# Minibinder mutations against an XRE family transcriptional regulator

A phenylalanine, lying near a tryptophan among helical valines and alanines, marked the site on this target, an XRE family transcriptional regulator from unclassified Microbacteriaceae (possibly one domain of it). Charged residues bordered the patch, and an 87-residue minibinder faced it with its first two helices.

Target sequence: MVVQFRNLTTTWHDPIDQWPYEAVVTTIERGLVADWQPIVKDIRRRPFGRIASYVAHYAKAPDDDAAAAFFSEALRRARADQEDSERDEVIKRIRLAIESSKMSQGDFAKVVGTSASRLSTYLSGAVTPSATMLIRVENFAKKQD

Starting binder: MSEEEEEEEEEEEEEEEEEFELFIQQKKLLRRLRKQVEEGIFEADDMLEFLEDFEEIFVKSMKNEEFREELEEFVEELKEKVLEKKQ

Structure prediction before any mutation:
């Protein structure tokens, strides 16, 4: 049976990004898996969003330890996945910029103001370049088009 | 033993302890779900969807092979019981 929220200003029909903190907590604490799915899907899609922050806040002082452990780990995994995806995108942009320049990595590093070894760490993902370095990399590649 | 090797060893121990605690809490959750299934307090399609999400989120990422196998077996047992009650 699906739990009704009609005593709140938000209904189950409202988009989840309109749910107040109390709706999230009530849903988690009822413990019915059908009720949890909108929250799980939202934190996977937007792990740094408002619902994710409510989940993180609940997990700091939960009434239900097993639920808190589940949501904390789901959130941690979703945030790690998004960070991994963002890192992969940065690497992809740098790789494409080098490819479009038709230069060696060593020559490309020199023209954008870094070293070959430093650029290698960006391409492996060991170090993420600064935002200004990424802009420089992409701006130089555009000039070579 | 260098300081870097001692720090890596300490991090590995903390990760193992955290994984064990997560394993314990996830078993508690699965036992609670088992009770809901036995008592008929569930929608079959929703429970199956949750159990697939549970596997994707936790079981596949569990590094300890024994913990992973135990959770996987528990999930499969639950899926089977849900399907029996659905029919």
């Amino acid at each position: 049976m699906v739990v009704q929220f009609r005593n709140l200003t938000t209904t189950w029909h409202d988009p989840i990004d309109q749910w107040p903190y109390e709706a999230v907590v009530t849903t988690i604490e009822r413990g019915l898996v059908a009720d949890w799915q909108p929250i799980v899907k939202d934190i996977r899609r937007r792990p740094f969003g408002r619902i994710a922050s409510y989940v993180a806040h609940y997990a700091k002082a939960p009434d239900d330890d097993a639920a808190a452990a589940f949501f904390s780990e789901a959130l941690r995994r979703a945030r790690a996945d998004q960070e991994d995806s963002e890192r992969d995108e940065v690497i992809k942009r740098i790789r494409l910029a080098i490819e479009s320049s038709k230069m060696s990595q060593g020559d490309f590093a020199k023209v954008v103001g870094t070293s070959a070894s430093r650029l290698s760490t960006y391409l492996s993902g060991a170090v993420t370049p600064s935002a200004t370095m990424l802009i420089r990399v992409e701006n130089f590649a555009k000039k070579q088009d | 033993m260098s300081e870097e090797e001692e720090e890596e060893e300490e991090e590995e121990e903390e990760e193992e302890e955290e994984e064990f605690e997560l394993f314990i809490q996830q078993k508690k959750l699965l036992r609670r779900l088992r009770k809901q299934v036995e008592e008929g307090i569930f929608e079959a399609d929703d429970m199956l969807e949750f159990l697939e999400d549970f596997e994707e989120i936790f079981v596949k990422s569990m590094k300890n092979e024994e913990f992973r196998e135990e959770l996987e077996e528990f999930v499969e047992e639950l899926k089977e019981k849900v399907l029996e009650k659905k029919q």

All structures and outcomes came from a model's predictions and scoring, with no laboratory measurement. Each mutant was made from, and compared with, the best design so far, called the reference.

## 1. Positions 50 and 58

Binder phenylalanine 50, which contacted target Val33, Trp36 and Phe70, was changed to lysine, as was phenylalanine 58, which contacted target Phe70 and Glu73. The mutant was far inferior by the score and could not be placed reliably. Charges probably suited this nonpolar patch badly, though neither mutation was tested alone.

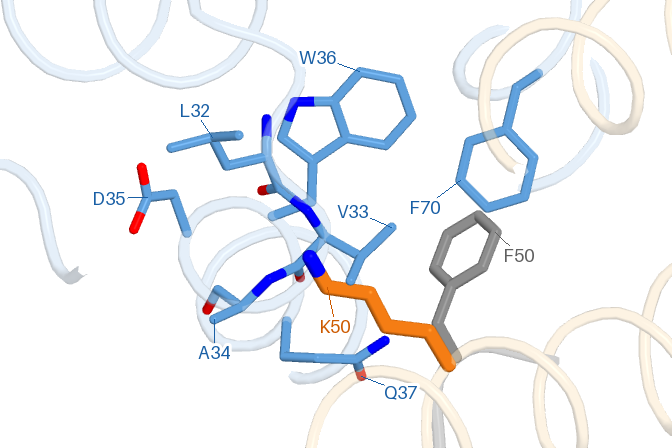
Phenylalanine 50 to lysine, overlaid on the earlier pose near target Val33, Trp36 and Phe70, with the old side chain gray, the new orange and the target blue. Here and below, any dashes link polar atoms that lie close in one sampled model; the text follows the consensus of the predictions, so the two can differ.

## 2. Positions 29 and 56

The mutations were leucine 29 to arginine and glutamate 56 to alanine. The leucine had rested on target Trp36 and Phe70, while the glutamate had formed a salt bridge with target Arg44 and a backbone hydrogen bond to Arg77. This mutant underperformed badly in silico, leaving its pose uncertain. A charge among the aromatic rings, the missing salt bridge, or both could have been responsible.

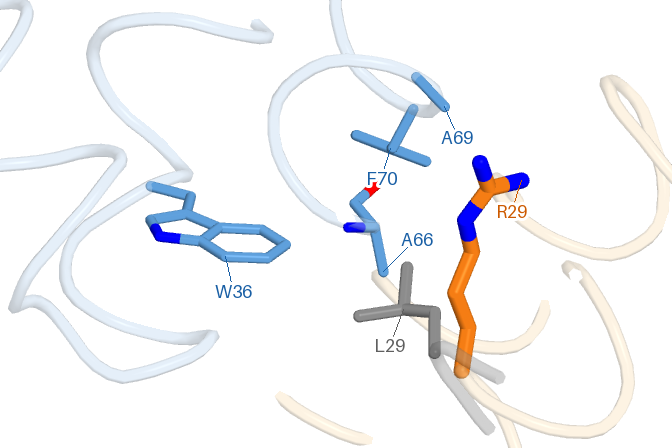
Leucine 29 to arginine, with target Trp36 and Phe70.

## 3. Positions 22 and 57

Leucine 22 to valine was paired with isoleucine 57 to alanine. The leucine had touched target Glu73, and the isoleucine had touched target Ala74 and hydrogen-bonded through its backbone to Arg77. A much poorer predicted binder resulted, with no dependable pose. Shortening both side chains may have removed too much packing.

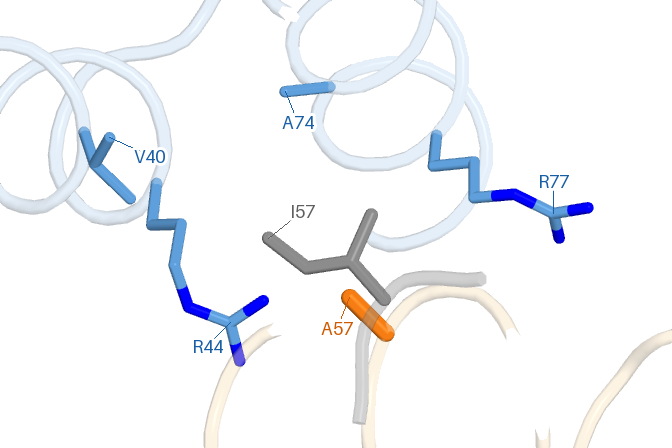
Isoleucine 57 to alanine, with target Ala74 and Arg77.

## 4. Positions 43 and 54

Binder glutamate 43, a loop residue without steady target contact, became aspartate, and phenylalanine 54, which lay against target Phe70, became leucine. The score was about level, and the starting design remained the reference. Binder Leu54 only grazed Phe70, but binder Ile57 now reached that ring, perhaps compensating.

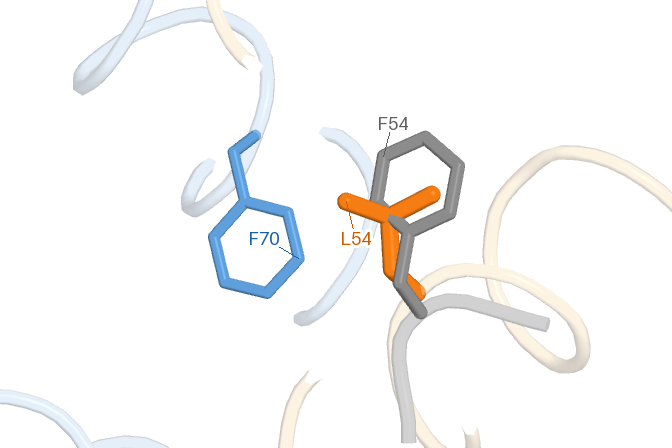
Phenylalanine 54 to leucine, beside target Phe70.

## 5. Positions 53 and 82

This mutant combined aspartate 53 to tyrosine with valine 82 to alanine. The aspartate had made a hydrogen bond to target Gln37 and a salt bridge with Arg44; the valine, in the third helix, had no steady target contact. The mutant outperformed the reference in silico and replaced it, carrying both mutations forward.

Binder Tyr53 traded those polar bonds for packing against target Val40, Arg44, Phe70 and Ala74. A broad ring covering nonpolar surface was a plausible explanation, as binder Ala82 made no steady contact, but the two mutations were never separated.

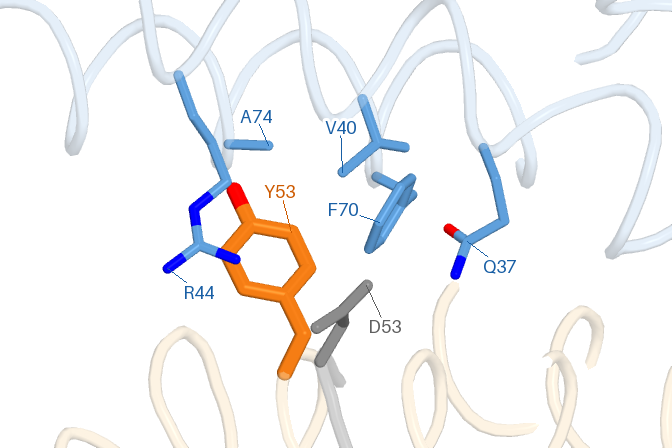
Aspartate 53 to tyrosine, with target Gln37, Val40, Arg44, Phe70 and Ala74.

## 6. Position 58

Binder phenylalanine 58, in contact with target Phe70 and Glu73, was changed to isoleucine. This mutant was superior by the score and became the reference. The isoleucine kept both partners, while binder Gln26 gained a hydrogen bond to the backbone of target Ala66 and binder Ile57 reached target Glu73. The smaller side chain may have let the helices settle better, despite the loss of two polar contacts, including the salt bridge from binder Glu49 to target Lys41.

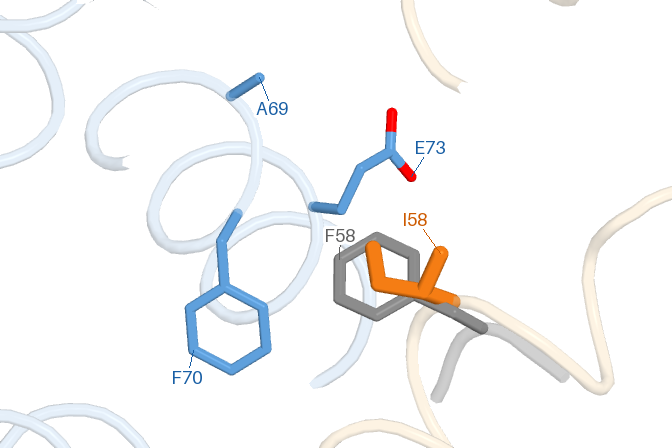
Phenylalanine 58 to isoleucine, with target Ala69, Phe70 and Glu73.

## 7. Positions 36 and 47

Glutamine 36 to phenylalanine and methionine 47 to tryptophan altered binder residues touching target Leu32 and Val33, respectively. The mutant was a far poorer predicted binder. Both rings kept those partners, but binder Arg32 lost its salt bridge with target Asp64, and binder Gln25 left target Asp65. The added bulk possibly displaced the first helix.

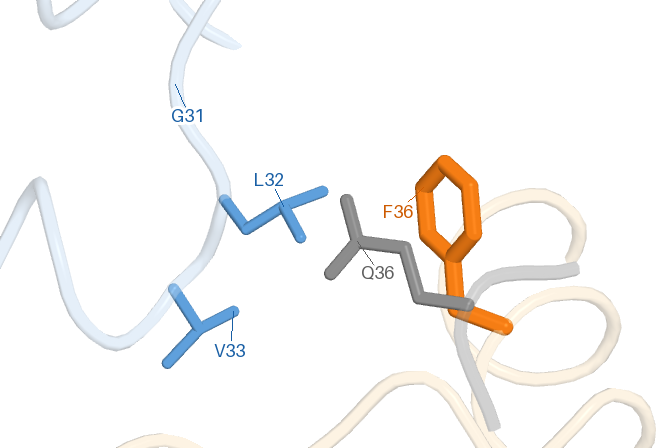
Glutamine 36 to phenylalanine, with target Gly31, Leu32 and Val33.

## 8. Position 21

Binder glutamate 21, which had no steady target contact, was changed to lysine. Predicted binding was essentially unchanged, and the mutation was not kept. The lysine made no steady contact either, which probably explained the tolerance. Contacts shifted elsewhere, and the salt bridge from binder Arg32 to target Asp64 disappeared, suggesting that it was dispensable.

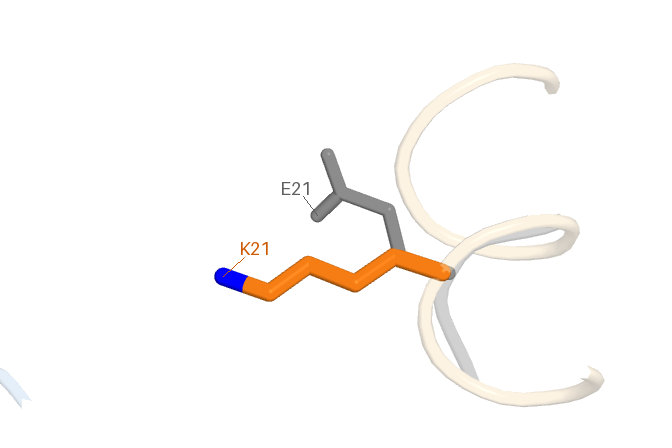
Glutamate 21 to lysine, with no target residue close enough to draw.

## 9. Position 26

The mutation was glutamine 26 to methionine. The glutamine had touched target Phe70 and hydrogen-bonded to the backbone of Ala66. In silico the two designs performed alike, so the reference stood. Methionine packed against target Ala69 and Phe70, and this may have offset the missing bond.

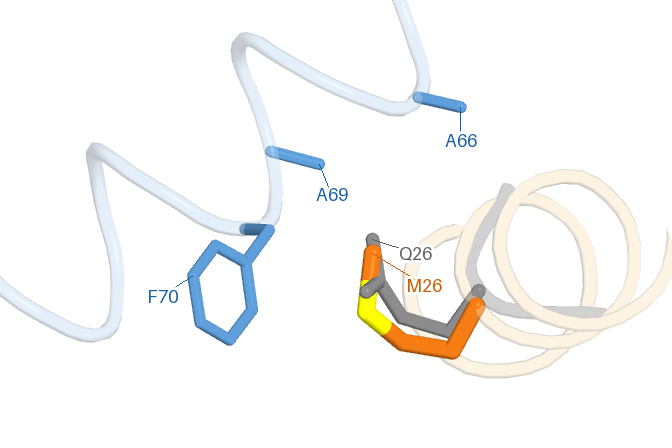
Glutamine 26 to methionine, with target Ala66, Ala69 and Phe70.

## 10. Position 41

Isoleucine 41 to leucine changed a binder loop residue that just brushed target Leu32. The score hardly moved, and the reference was retained. Leucine made fuller contact with Leu32, apparently too peripheral to matter.

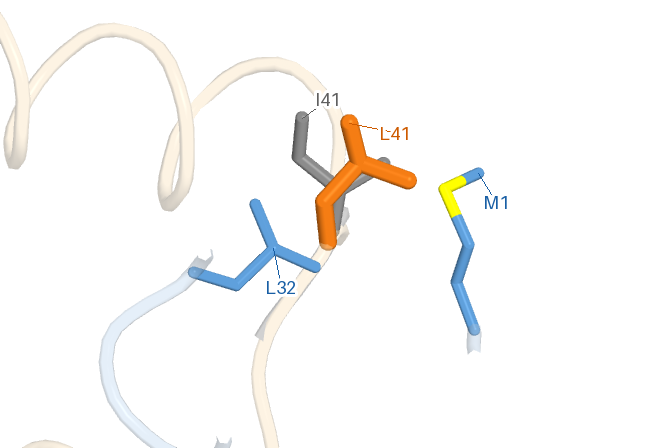
Isoleucine 41 to leucine, with target Met1 and Leu32.

## 11. Positions 57 and 61

Isoleucine 57 to threonine came with serine 61 to histidine. The isoleucine had spanned target Phe70, Glu73, Ala74 and Arg77; the serine by now had no steady target contact. The mutant was a comparable predicted binder and was not adopted. Threonine kept only target Ala74, while histidine packed against and hydrogen-bonded to Arg77, possibly making up the difference.

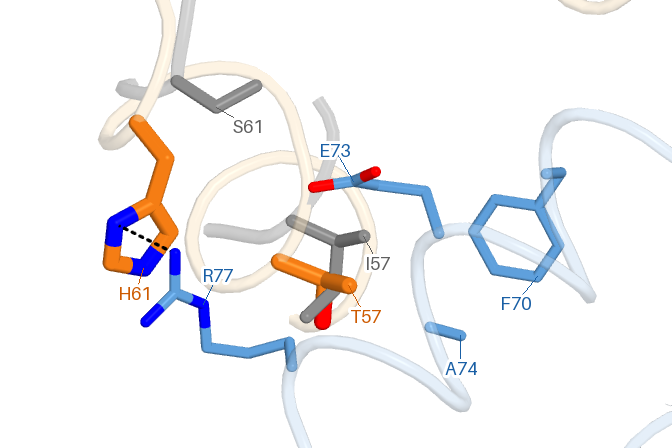
Isoleucine 57 to threonine and serine 61 to histidine, with target Phe70, Glu73, Ala74 and Arg77.

## 12. Position 33

Binder leucine 33, which rested on target Val33, was changed to valine. The mutant roughly matched the reference by the score and did not replace it. The shorter side chain kept the contact, and binder Leu29 also reached target Ala66 and Ala67. Either aliphatic residue seemed adequate.

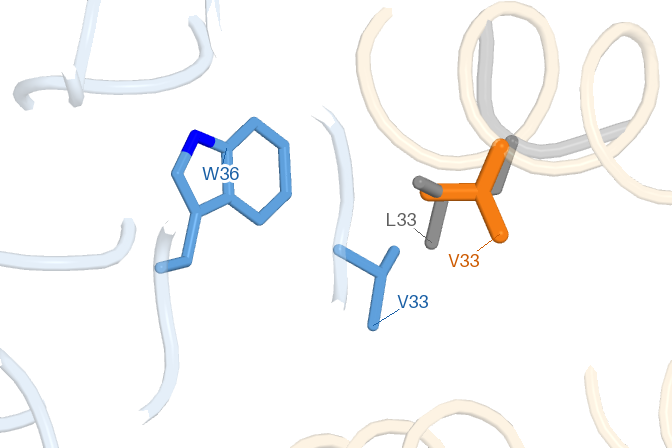
Leucine 33 to valine, with target Val33 and Trp36.

## 13. Positions 25 and 29

The mutations were glutamine 25 to methionine and leucine 29 to alanine. The glutamine had touched target Asp65 and Ala66, hydrogen-bonding to the latter's backbone; the leucine had contacted target Trp36 and Phe70. By the score, the mutant was greatly inferior. Methionine kept the packing and added target Ala69 but lacked the bond, and alanine reached only target Ala66. Uncovering the aromatic pair was a likely cost, though it was not isolated.

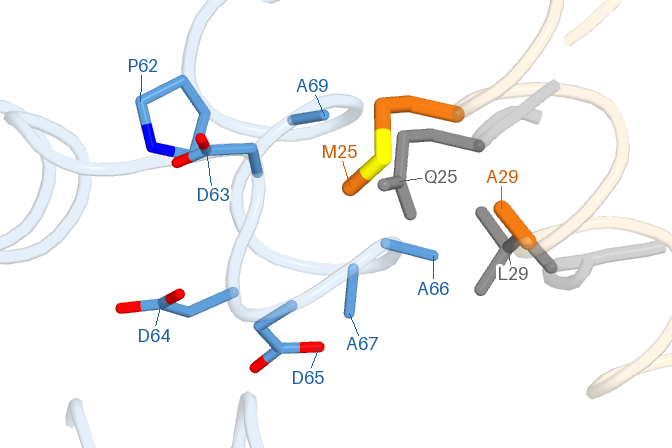
Glutamine 25 to methionine and leucine 29 to alanine, with target Asp65, Ala66 and Ala69.

## 14. Position 61

Serine 61 to histidine was tried alone, replacing a binder residue without steady target contact. It made little difference in silico and was left out. Histidine again engaged target Arg77, while the backbone hydrogen bond to that arginine moved from binder Glu56 to Ile57. The extra contact seemed to add little, so any compensation in mutant 11 remained unproven.

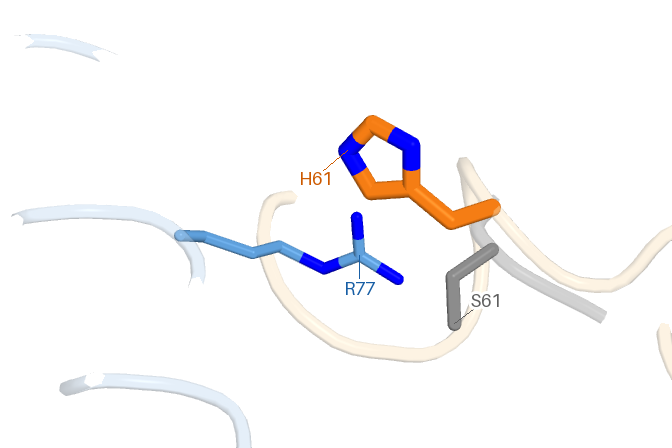
Serine 61 to histidine, beside target Arg77.

## 15. Positions 25 and 58

Glutamine 25 to histidine was combined with isoleucine 58 to leucine. The glutamine had engaged target Asp65 and Ala66, and the isoleucine target Phe70 and Glu73. The mutant underperformed the reference in silico. Leucine kept both partners, but histidine touched only target Ala69, and binder Gln26 also lost its bond to target Ala66. Looser anchoring of the first helix, arising from either mutation, may have been the cause.

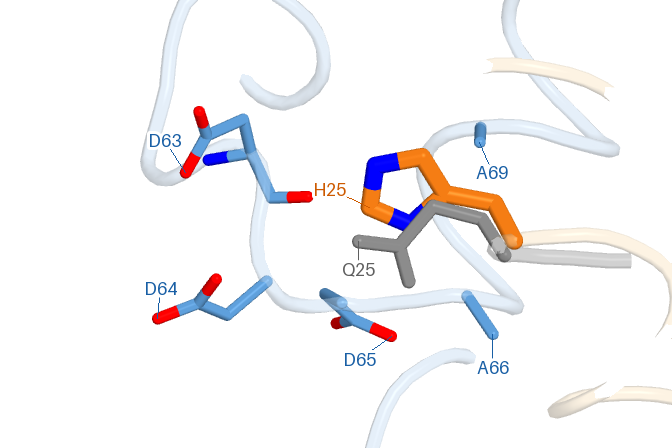
Glutamine 25 to histidine, with target Asp65, Ala66 and Ala69.

## 16. Positions 22 and 25

Binder leucine 22, against target Glu73, became isoleucine, and glutamine 25, against target Asp65 and Ala66, became asparagine. The result was a poorer predicted binder. Isoleucine made no steady contact, and asparagine touched Ala66 without the hydrogen bond. Both replacements may have lacked the necessary reach.

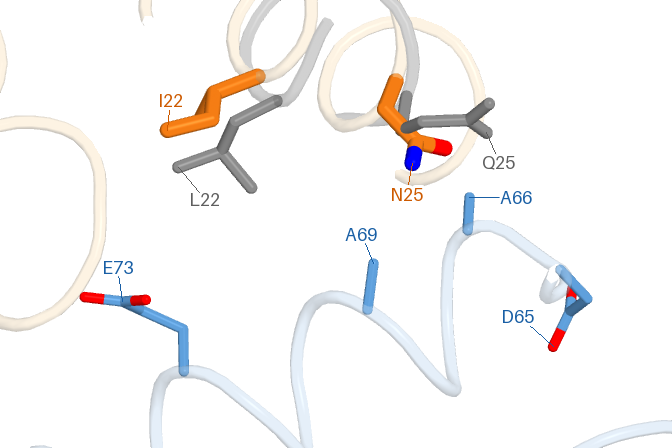
Leucine 22 to isoleucine and glutamine 25 to asparagine, with target Asp65, Ala66, Ala69 and Glu73.

## 17. Position 54

Binder phenylalanine 54, which packed against target Phe70, was changed to glutamate. The mutant underperformed severely in silico, and no trustworthy pose emerged. Since leucine had been tolerated in mutant 4, burying a charge probably mattered more than losing the ring.

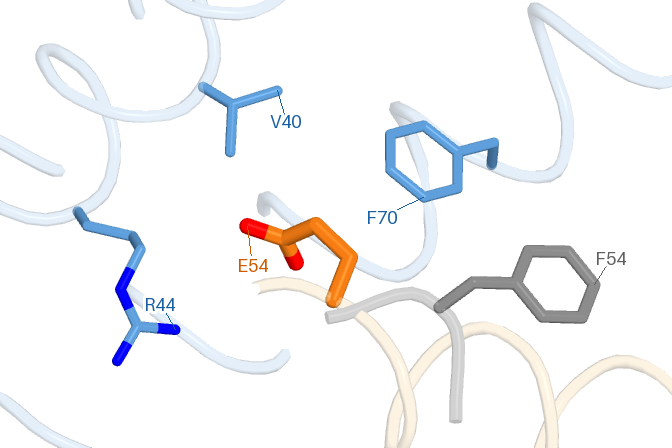
Phenylalanine 54 to glutamate, with target Val40, Arg44 and Phe70.

## The final design

Mutant 6 was the best overall, far superior to the start by the score and with a confidently predicted interface. It carried aspartate 53 to tyrosine, phenylalanine 58 to isoleucine and valine 82 to alanine.

Final binder: MSEEEEEEEEEEEEEEEEEFELFIQQKKLLRRLRKQVEEGIFEADDMLEFLEYFEEIIVKSMKNEEFREELEEFVEELKEKALEKKQ

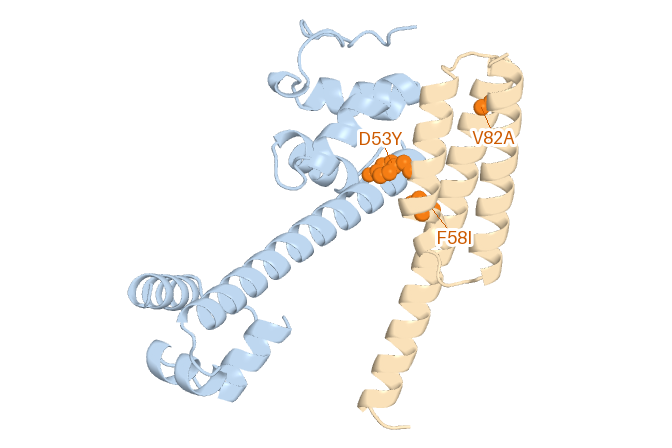
The final complex, with the target pale blue, the binder pale orange and side chains that differed from the start as orange spheres.

## What the predictions favored

The predictions favored nonpolar cover for target Phe70 and nearby Trp36, Val33, Val40 and Ala74. Binder Leu29, Phe50, Tyr53, Phe54, Ile57 and Ile58 supplied most of it. Isoleucine was preferred to phenylalanine at 58, and the mutant with tyrosine at 53 was preferred to the one with aspartate. On the binder's first helix, the favored designs kept Leu22 against target Glu73 and Gln25 bonded to the backbone of target Ala66, although both were only changed in paired mutations. Binder positions 21, 26, 33, 41 and 61 tolerated the replacements tried.

The clearest thing to avoid was a charge facing the aromatic patch, shown alone at binder position 54 and suggested by pairs involving 29, 50 and 58. Pairs with alanine at 29 or 57 were also disfavored, as were large rings at 36 and 47 together.